# Mutating an antibody against mosquito PTRHD1

The target, the putative peptidyl-tRNA hydrolase PTRHD1 from Culicidae: MAAKLYMYIIVNGEIAKTWPKGALIAQCCHAVACTFHLYGSDSEYSEYFNDLDNMHKVVLEAPDATKLLGLGEALQQGDIKHKVWIEQPENIPTCIAVKPYRKEVVQKYVKKFKLLS

The starting antibody Fv: VH: DVQLQESGPSLVKPSQTLSLTCSVTGDSITLYNWSWIRKFPGNRLEYMGYVNKDGGTYYNPSLKSRISITRDTSKNQYYLDLNSVTTEDTATYYCANMGQGYWGQGTLVTVSA VL: DIVLTQSPATLSVTPGNSVSLSCRASQSVSFRLHWYQQKSHESPRLLIKAAKVRESGIPSRFSGSGSGTDFTLSINSVETEDFGMYFCQQTQSLPFTFGGGTKLEIK

The site centred on a target helix running from Thr66 to Gly78, together with the following loop and strand and a second helix bearing Val105, Lys108 and Tyr109. Target residues appear without a prefix, while H: and L: mark the antibody's heavy and light chains, each numbered sequentially. At the start, the light chain surrounded Glu73 and covered a hydrophobic patch beside it, and the heavy chain reached toward Asp79 and Lys108.

All structures and effects on binding described here were computational predictions, not measurements. Each round made one mutation in the parent, the best design up to that point.

Round 1. When H:Gly99Ile was applied, binding was predicted to weaken. The glycine, in CDR-H3, had only grazed Gln77, and with isoleucine there the antibody could not be placed reliably on the target. A bulky, branched side chain may have been too much for the space. The starting design remained the parent.

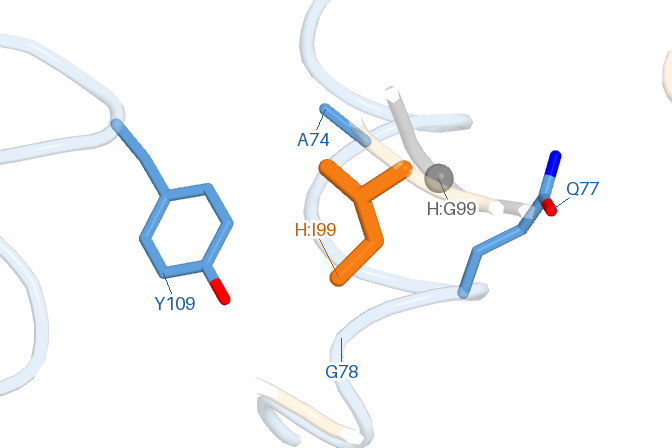
H:Gly99Ile near Ala74, Gln77 and Tyr109, with the old side chain in gray, the new one in orange and target residues in blue. Dashes in these pictures mark polar contacts in a single prediction; the text follows the consensus of the predictions, so the two can differ.

Round 2. The antibody bearing H:Tyr32Trp was modelled as engaging the target more tightly than the parent. In CDR-H1, tyrosine had rested against Lys108, whereas tryptophan lay against Tyr109. Its larger ring system probably offered that aromatic neighbour more surface to pack with. The mutation was carried forward.

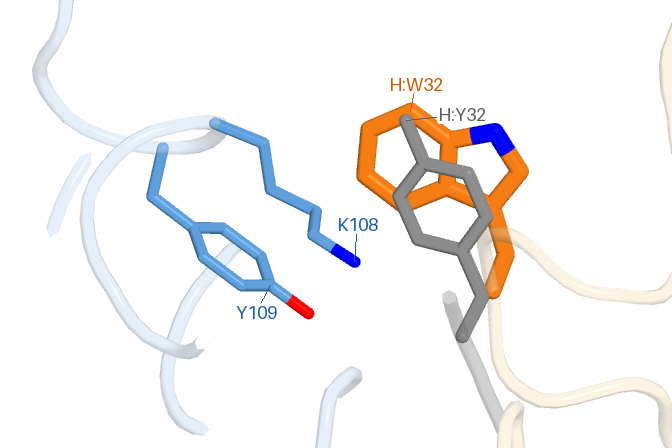
H:Tyr32Trp beside target Lys108 and Tyr109.

Round 3. For L:Arg32Lys, predicted affinity fell far below the parent's. This CDR-L1 arginine had formed a salt bridge with Glu73, hydrogen-bonded to His82 and the Gly72 backbone, and leaned on Gln76. The lysine variant gave no dependable binding arrangement and was dropped. Charge alone was apparently insufficient: lysine's single amino group cannot span several partners as arginine's broad guanidinium group can.

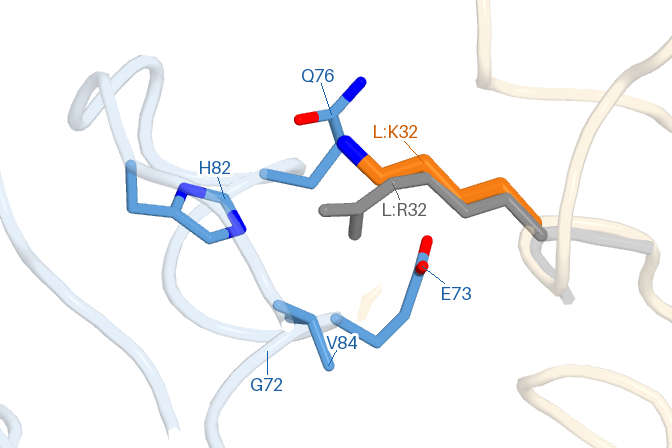
L:Arg32Lys laid onto the parent's pose, with target Gly72, Glu73, Gln76 and His82.

Round 4. With L:Phe96Val in place, computed binding was weaker than for the parent. Neither residue at this CDR-L3 position touched the target consistently, so the contacts did not explain the loss. The ring may have supported neighbouring antibody loops. Phenylalanine stayed.

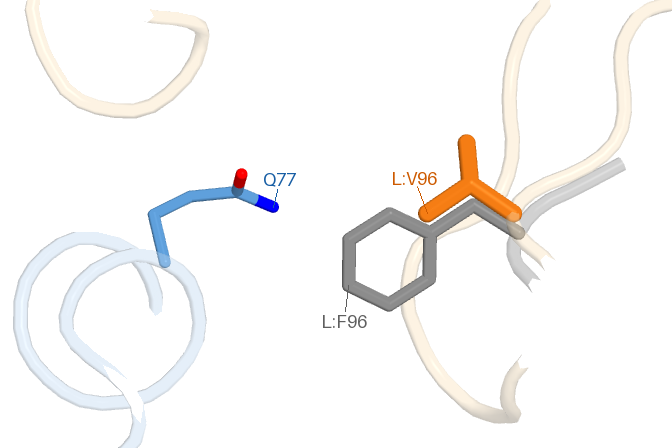
L:Phe96Val shown with target Gln77.

Round 5. Carrying L:Arg32Asn, the antibody was expected to attach far less firmly. Arginine's links to Gly72, Glu73, Gln76 and His82 gave way to an uncertain placement on the target. Asparagine can form hydrogen bonds, but it is neutral and was probably too short to reach those partners. The parent stood.

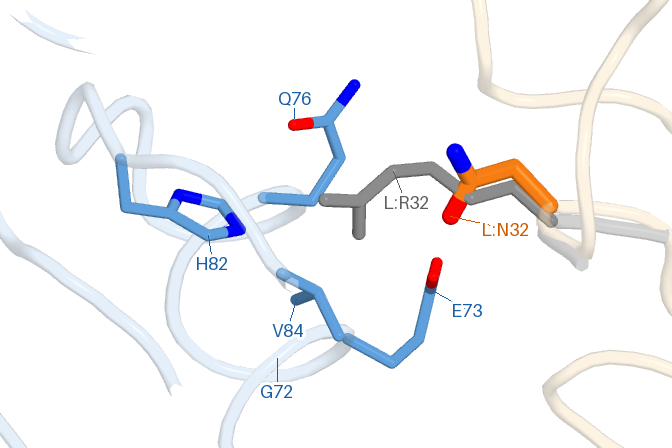
L:Arg32Asn superimposed on the parent's pose, near target Gly72, Glu73 and His82.

Round 6. The prediction for L:Arg32Tyr was far worse than for the parent. No trustworthy complex emerged to replace the arginine network around Glu73. Tyrosine has length and a hydroxyl group but cannot form a salt bridge, which likely contributed. Arginine was kept.

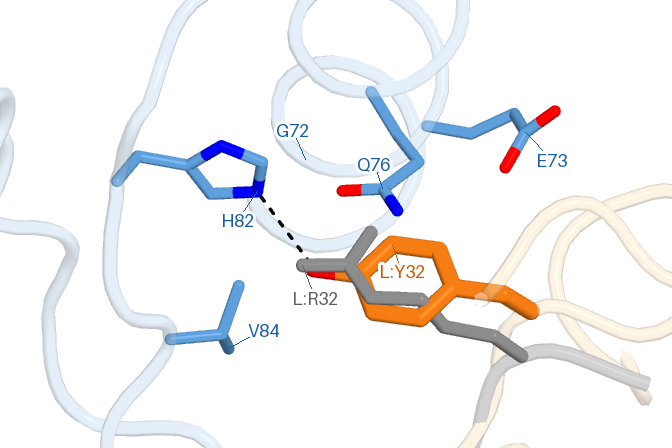
L:Arg32Tyr among target Glu73, Gln76, His82 and Val84.

Round 7. When L:Thr91Val was introduced, binding was predicted to weaken sharply. In CDR-L3, threonine had hydrogen-bonded to Glu73 and nestled against Glu73 and Gln77, while its backbone bonded to Gln76. The valine variant had no well-defined pose and was discarded. Valine has nearly the same shape, with a methyl in place of the hydroxyl, which suggested that Glu73 needed a polar partner here.

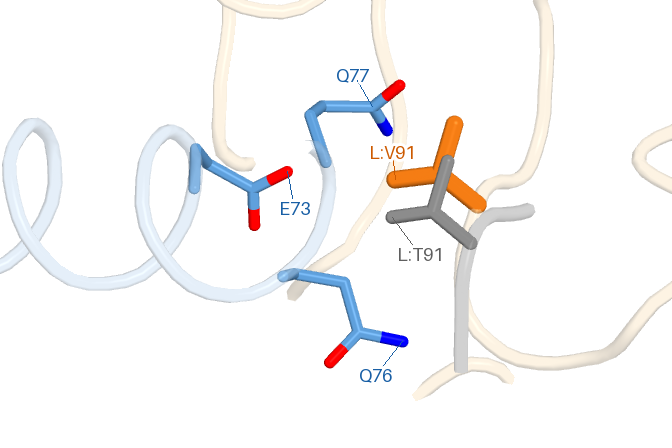
L:Thr91Val next to target Glu73, Gln76 and Gln77.

Round 8. The antibody bearing H:Lys53Tyr was predicted to hold the target more tightly than the parent did. Lysine in CDR-H2 had touched Val105, and tyrosine touched both Val105 and Ile80, a nonpolar pair that plausibly suited a ring better than a charged side chain. Nearby, H:Asn52 gained a hydrogen bond to the Gly78 backbone, while H:Asn33 lost one to the Gln77 backbone. This variant became the parent.

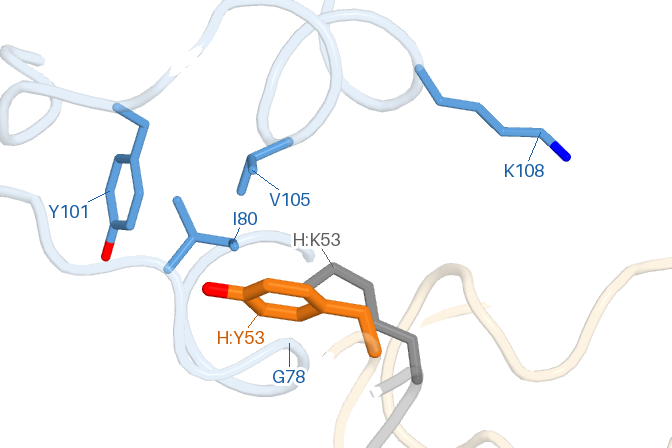
H:Lys53Tyr with target Gly78, Ile80, Tyr101 and Val105.

Round 9. L:Arg32Tyr, tried again on the new parent, diminished predicted affinity. This time tyrosine settled against Glu73 and Gln76 and preserved the hydrogen bond to His82, but arginine's salt bridge and its bond to the Gly72 backbone were gone. The penalty was milder than in round 6, perhaps because H:Tyr53 helped steady the complex. Arginine again stayed.

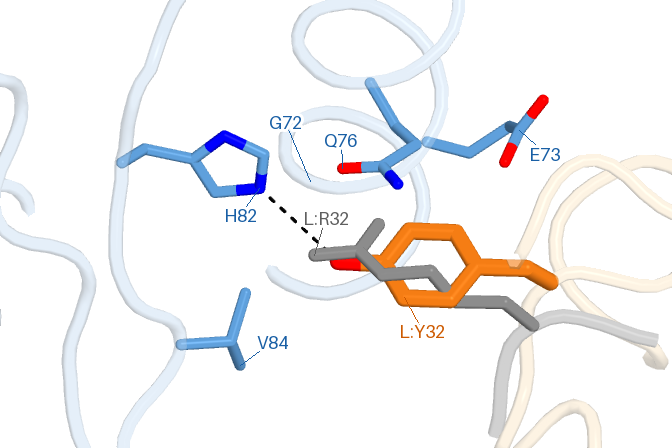
L:Arg32Tyr alongside target Gly72, Glu73, Gln76 and His82.

Round 10. With H:Gly99Ala in place, modelled binding was stronger than for the parent. Glycine, which by then made a backbone hydrogen bond to Gln77, gave way to an alanine tucked against Ala74 and Gln77. L:Lys49 also met Gly70, although H:Asn33 lost contact with Gln77 and H:Asn52 lost its bond to Gly78. Taken with round 1, this suggested room for a methyl group but not for isoleucine. Alanine was carried forward.

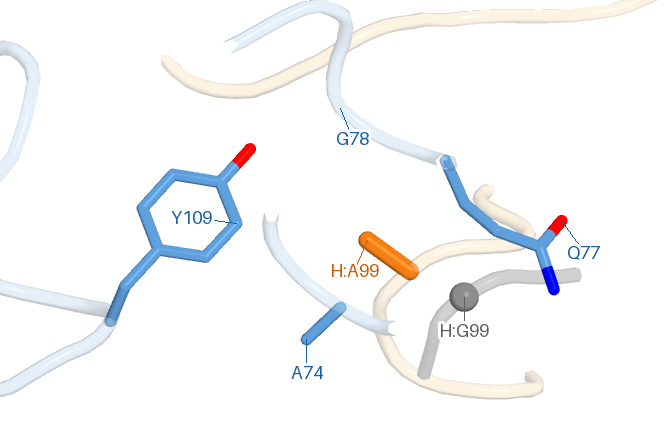
H:Gly99Ala near target Ala74, Gln77, Gly78 and Tyr109.

Round 11. Carrying L:Thr91Ser, the antibody was expected to attach about as firmly as the parent. Serine kept the hydrogen bonds to Glu73 and Gln76 but gave up threonine's packing. Elsewhere, H:Ala99 reached Tyr109 and L:Gln89 bonded to Gln77, while H:Asn52 lost a hydrogen bond to Asp79. Beside the valine result, this implied that the hydroxyl mattered more than the methyl. The parent kept threonine.

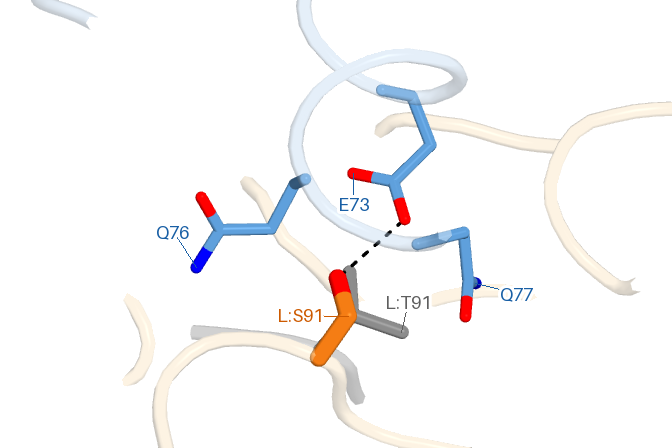
L:Thr91Ser beside target Glu73, Gln76 and Gln77.

Round 12. The computed verdict on H:Tyr53Thr was worse binding. In this parent, tyrosine packed against Val105, which threonine only brushed, probably for lack of reach. New contacts from H:Leu31 to Glu104 and from H:Ala99 to Tyr109 evidently did not compensate, and the mutation was dropped.

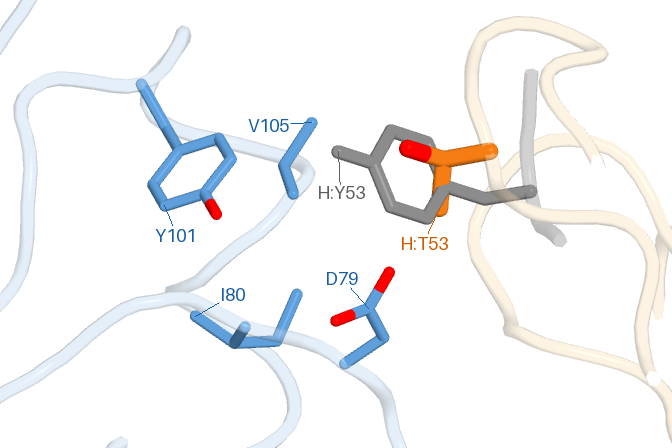
H:Tyr53Thr with target Asp79, Ile80, Tyr101 and Val105.

Round 13. When H:Tyr53Leu was applied, the grip on the target was predicted to loosen. Leucine met Val105 just as tyrosine had, so the contacts left the difference unexplained. A flat ring may simply have fitted this surface better than a branched chain. Tyrosine remained.

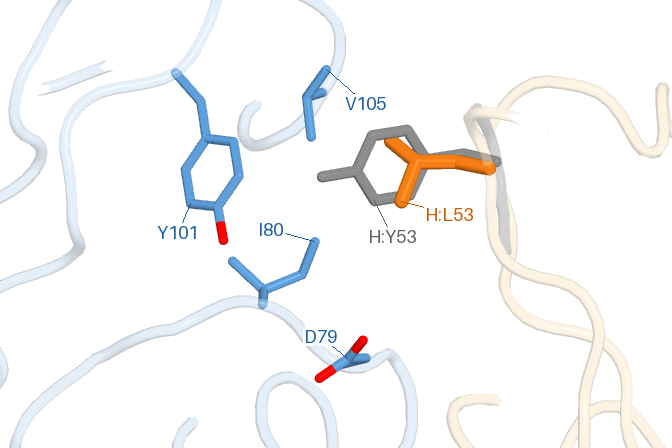
H:Tyr53Leu near target Ile80, Tyr101 and Val105.

Round 14. The antibody bearing H:Tyr53Asp was modelled as engaging the target far less tightly than the parent. Aspartate traded the Val105 contact for a salt bridge with Lys108, but H:Asp27 lost its own bridge to that lysine. The contacts of H:Asn52 with Asp79 and H:Met98 with Gln77 also disappeared, though H:Ala99 gained a backbone hydrogen bond to Gln77. The new salt bridge seemed merely to replace an old one at the cost of packing, and the parent was retained.

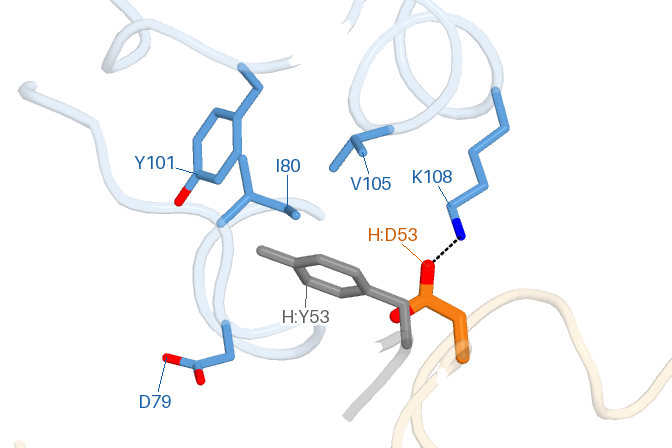
H:Tyr53Asp shown with target Asp79, Val105 and Lys108.

Round 15. For H:Tyr53Lys, a return to the starting residue, predicted affinity dropped far below the parent's. Lysine kept contact with Val105 and added Tyr101, but H:Asn52 lost its bond to Asp79, H:Ala99 left Ala74, and L:Gln92 lost its backbone bond to Gln76. These scattered losses suggested that the ring helped seat the wider interface. The reversion was discarded.

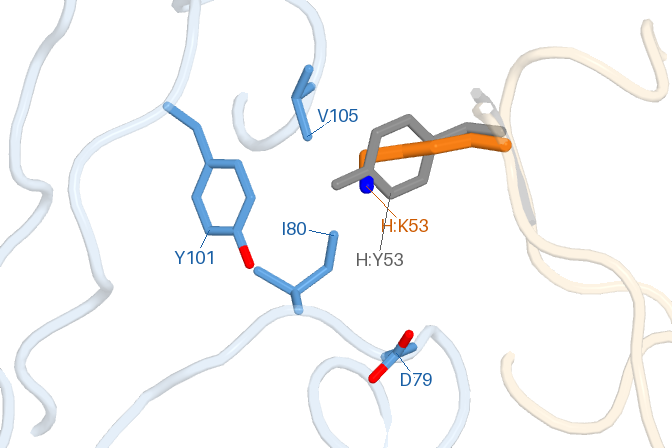
H:Tyr53Lys among target Asp79, Ile80, Tyr101 and Val105.

The best design was the one from round 10, combining H:Tyr32Trp, H:Lys53Tyr and H:Gly99Ala with an unchanged light chain. It was predicted to bind far better than the start, although confidence in its modelled interface was only moderate.

Its sequence: VH: DVQLQESGPSLVKPSQTLSLTCSVTGDSITLWNWSWIRKFPGNRLEYMGYVNYDGGTYYNPSLKSRISITRDTSKNQYYLDLNSVTTEDTATYYCANMAQGYWGQGTLVTVSA VL: DIVLTQSPATLSVTPGNSVSLSCRASQSVSFRLHWYQQKSHESPRLLIKAAKVRESGIPSRFSGSGSGTDFTLSINSVETEDFGMYFCQQTQSLPFTFGGGTKLEIK

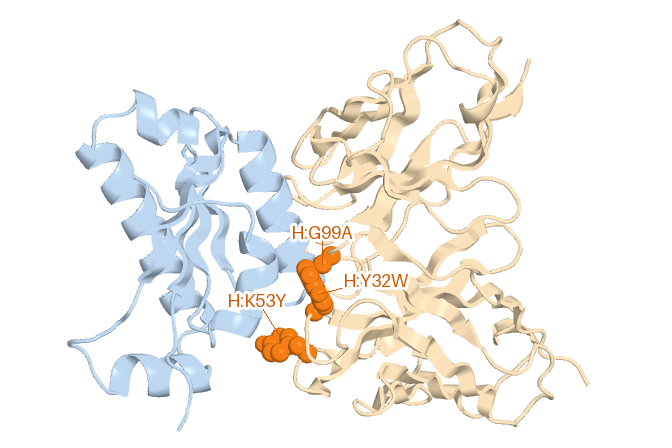
The whole final complex, with the target in pale blue, the antibody in pale orange and the side chains that differ from the start as orange spheres.

Against this target, the predictions favored a polar anchor around Glu73: arginine at L:32 and a small hydroxyl-bearing side chain, threonine or serine, at L:91. L:His34 also bonded to Glu73, and L:Phe31 covered Leu69, Val84 and Ile86, though neither was varied. On the heavy chain, they favored packing matched to the available space, with tryptophan at H:32 against Lys108 and Tyr109, tyrosine at H:53 against Val105, and alanine at H:99 against Ala74 and Gln77. They argued against replacing L:Arg32, even with lysine, removing the hydroxyl at L:91, crowding H:99 with isoleucine, or putting charged or smaller non-aromatic residues at H:53. They also favored keeping L:Phe96, despite its lack of a lasting contact with the target.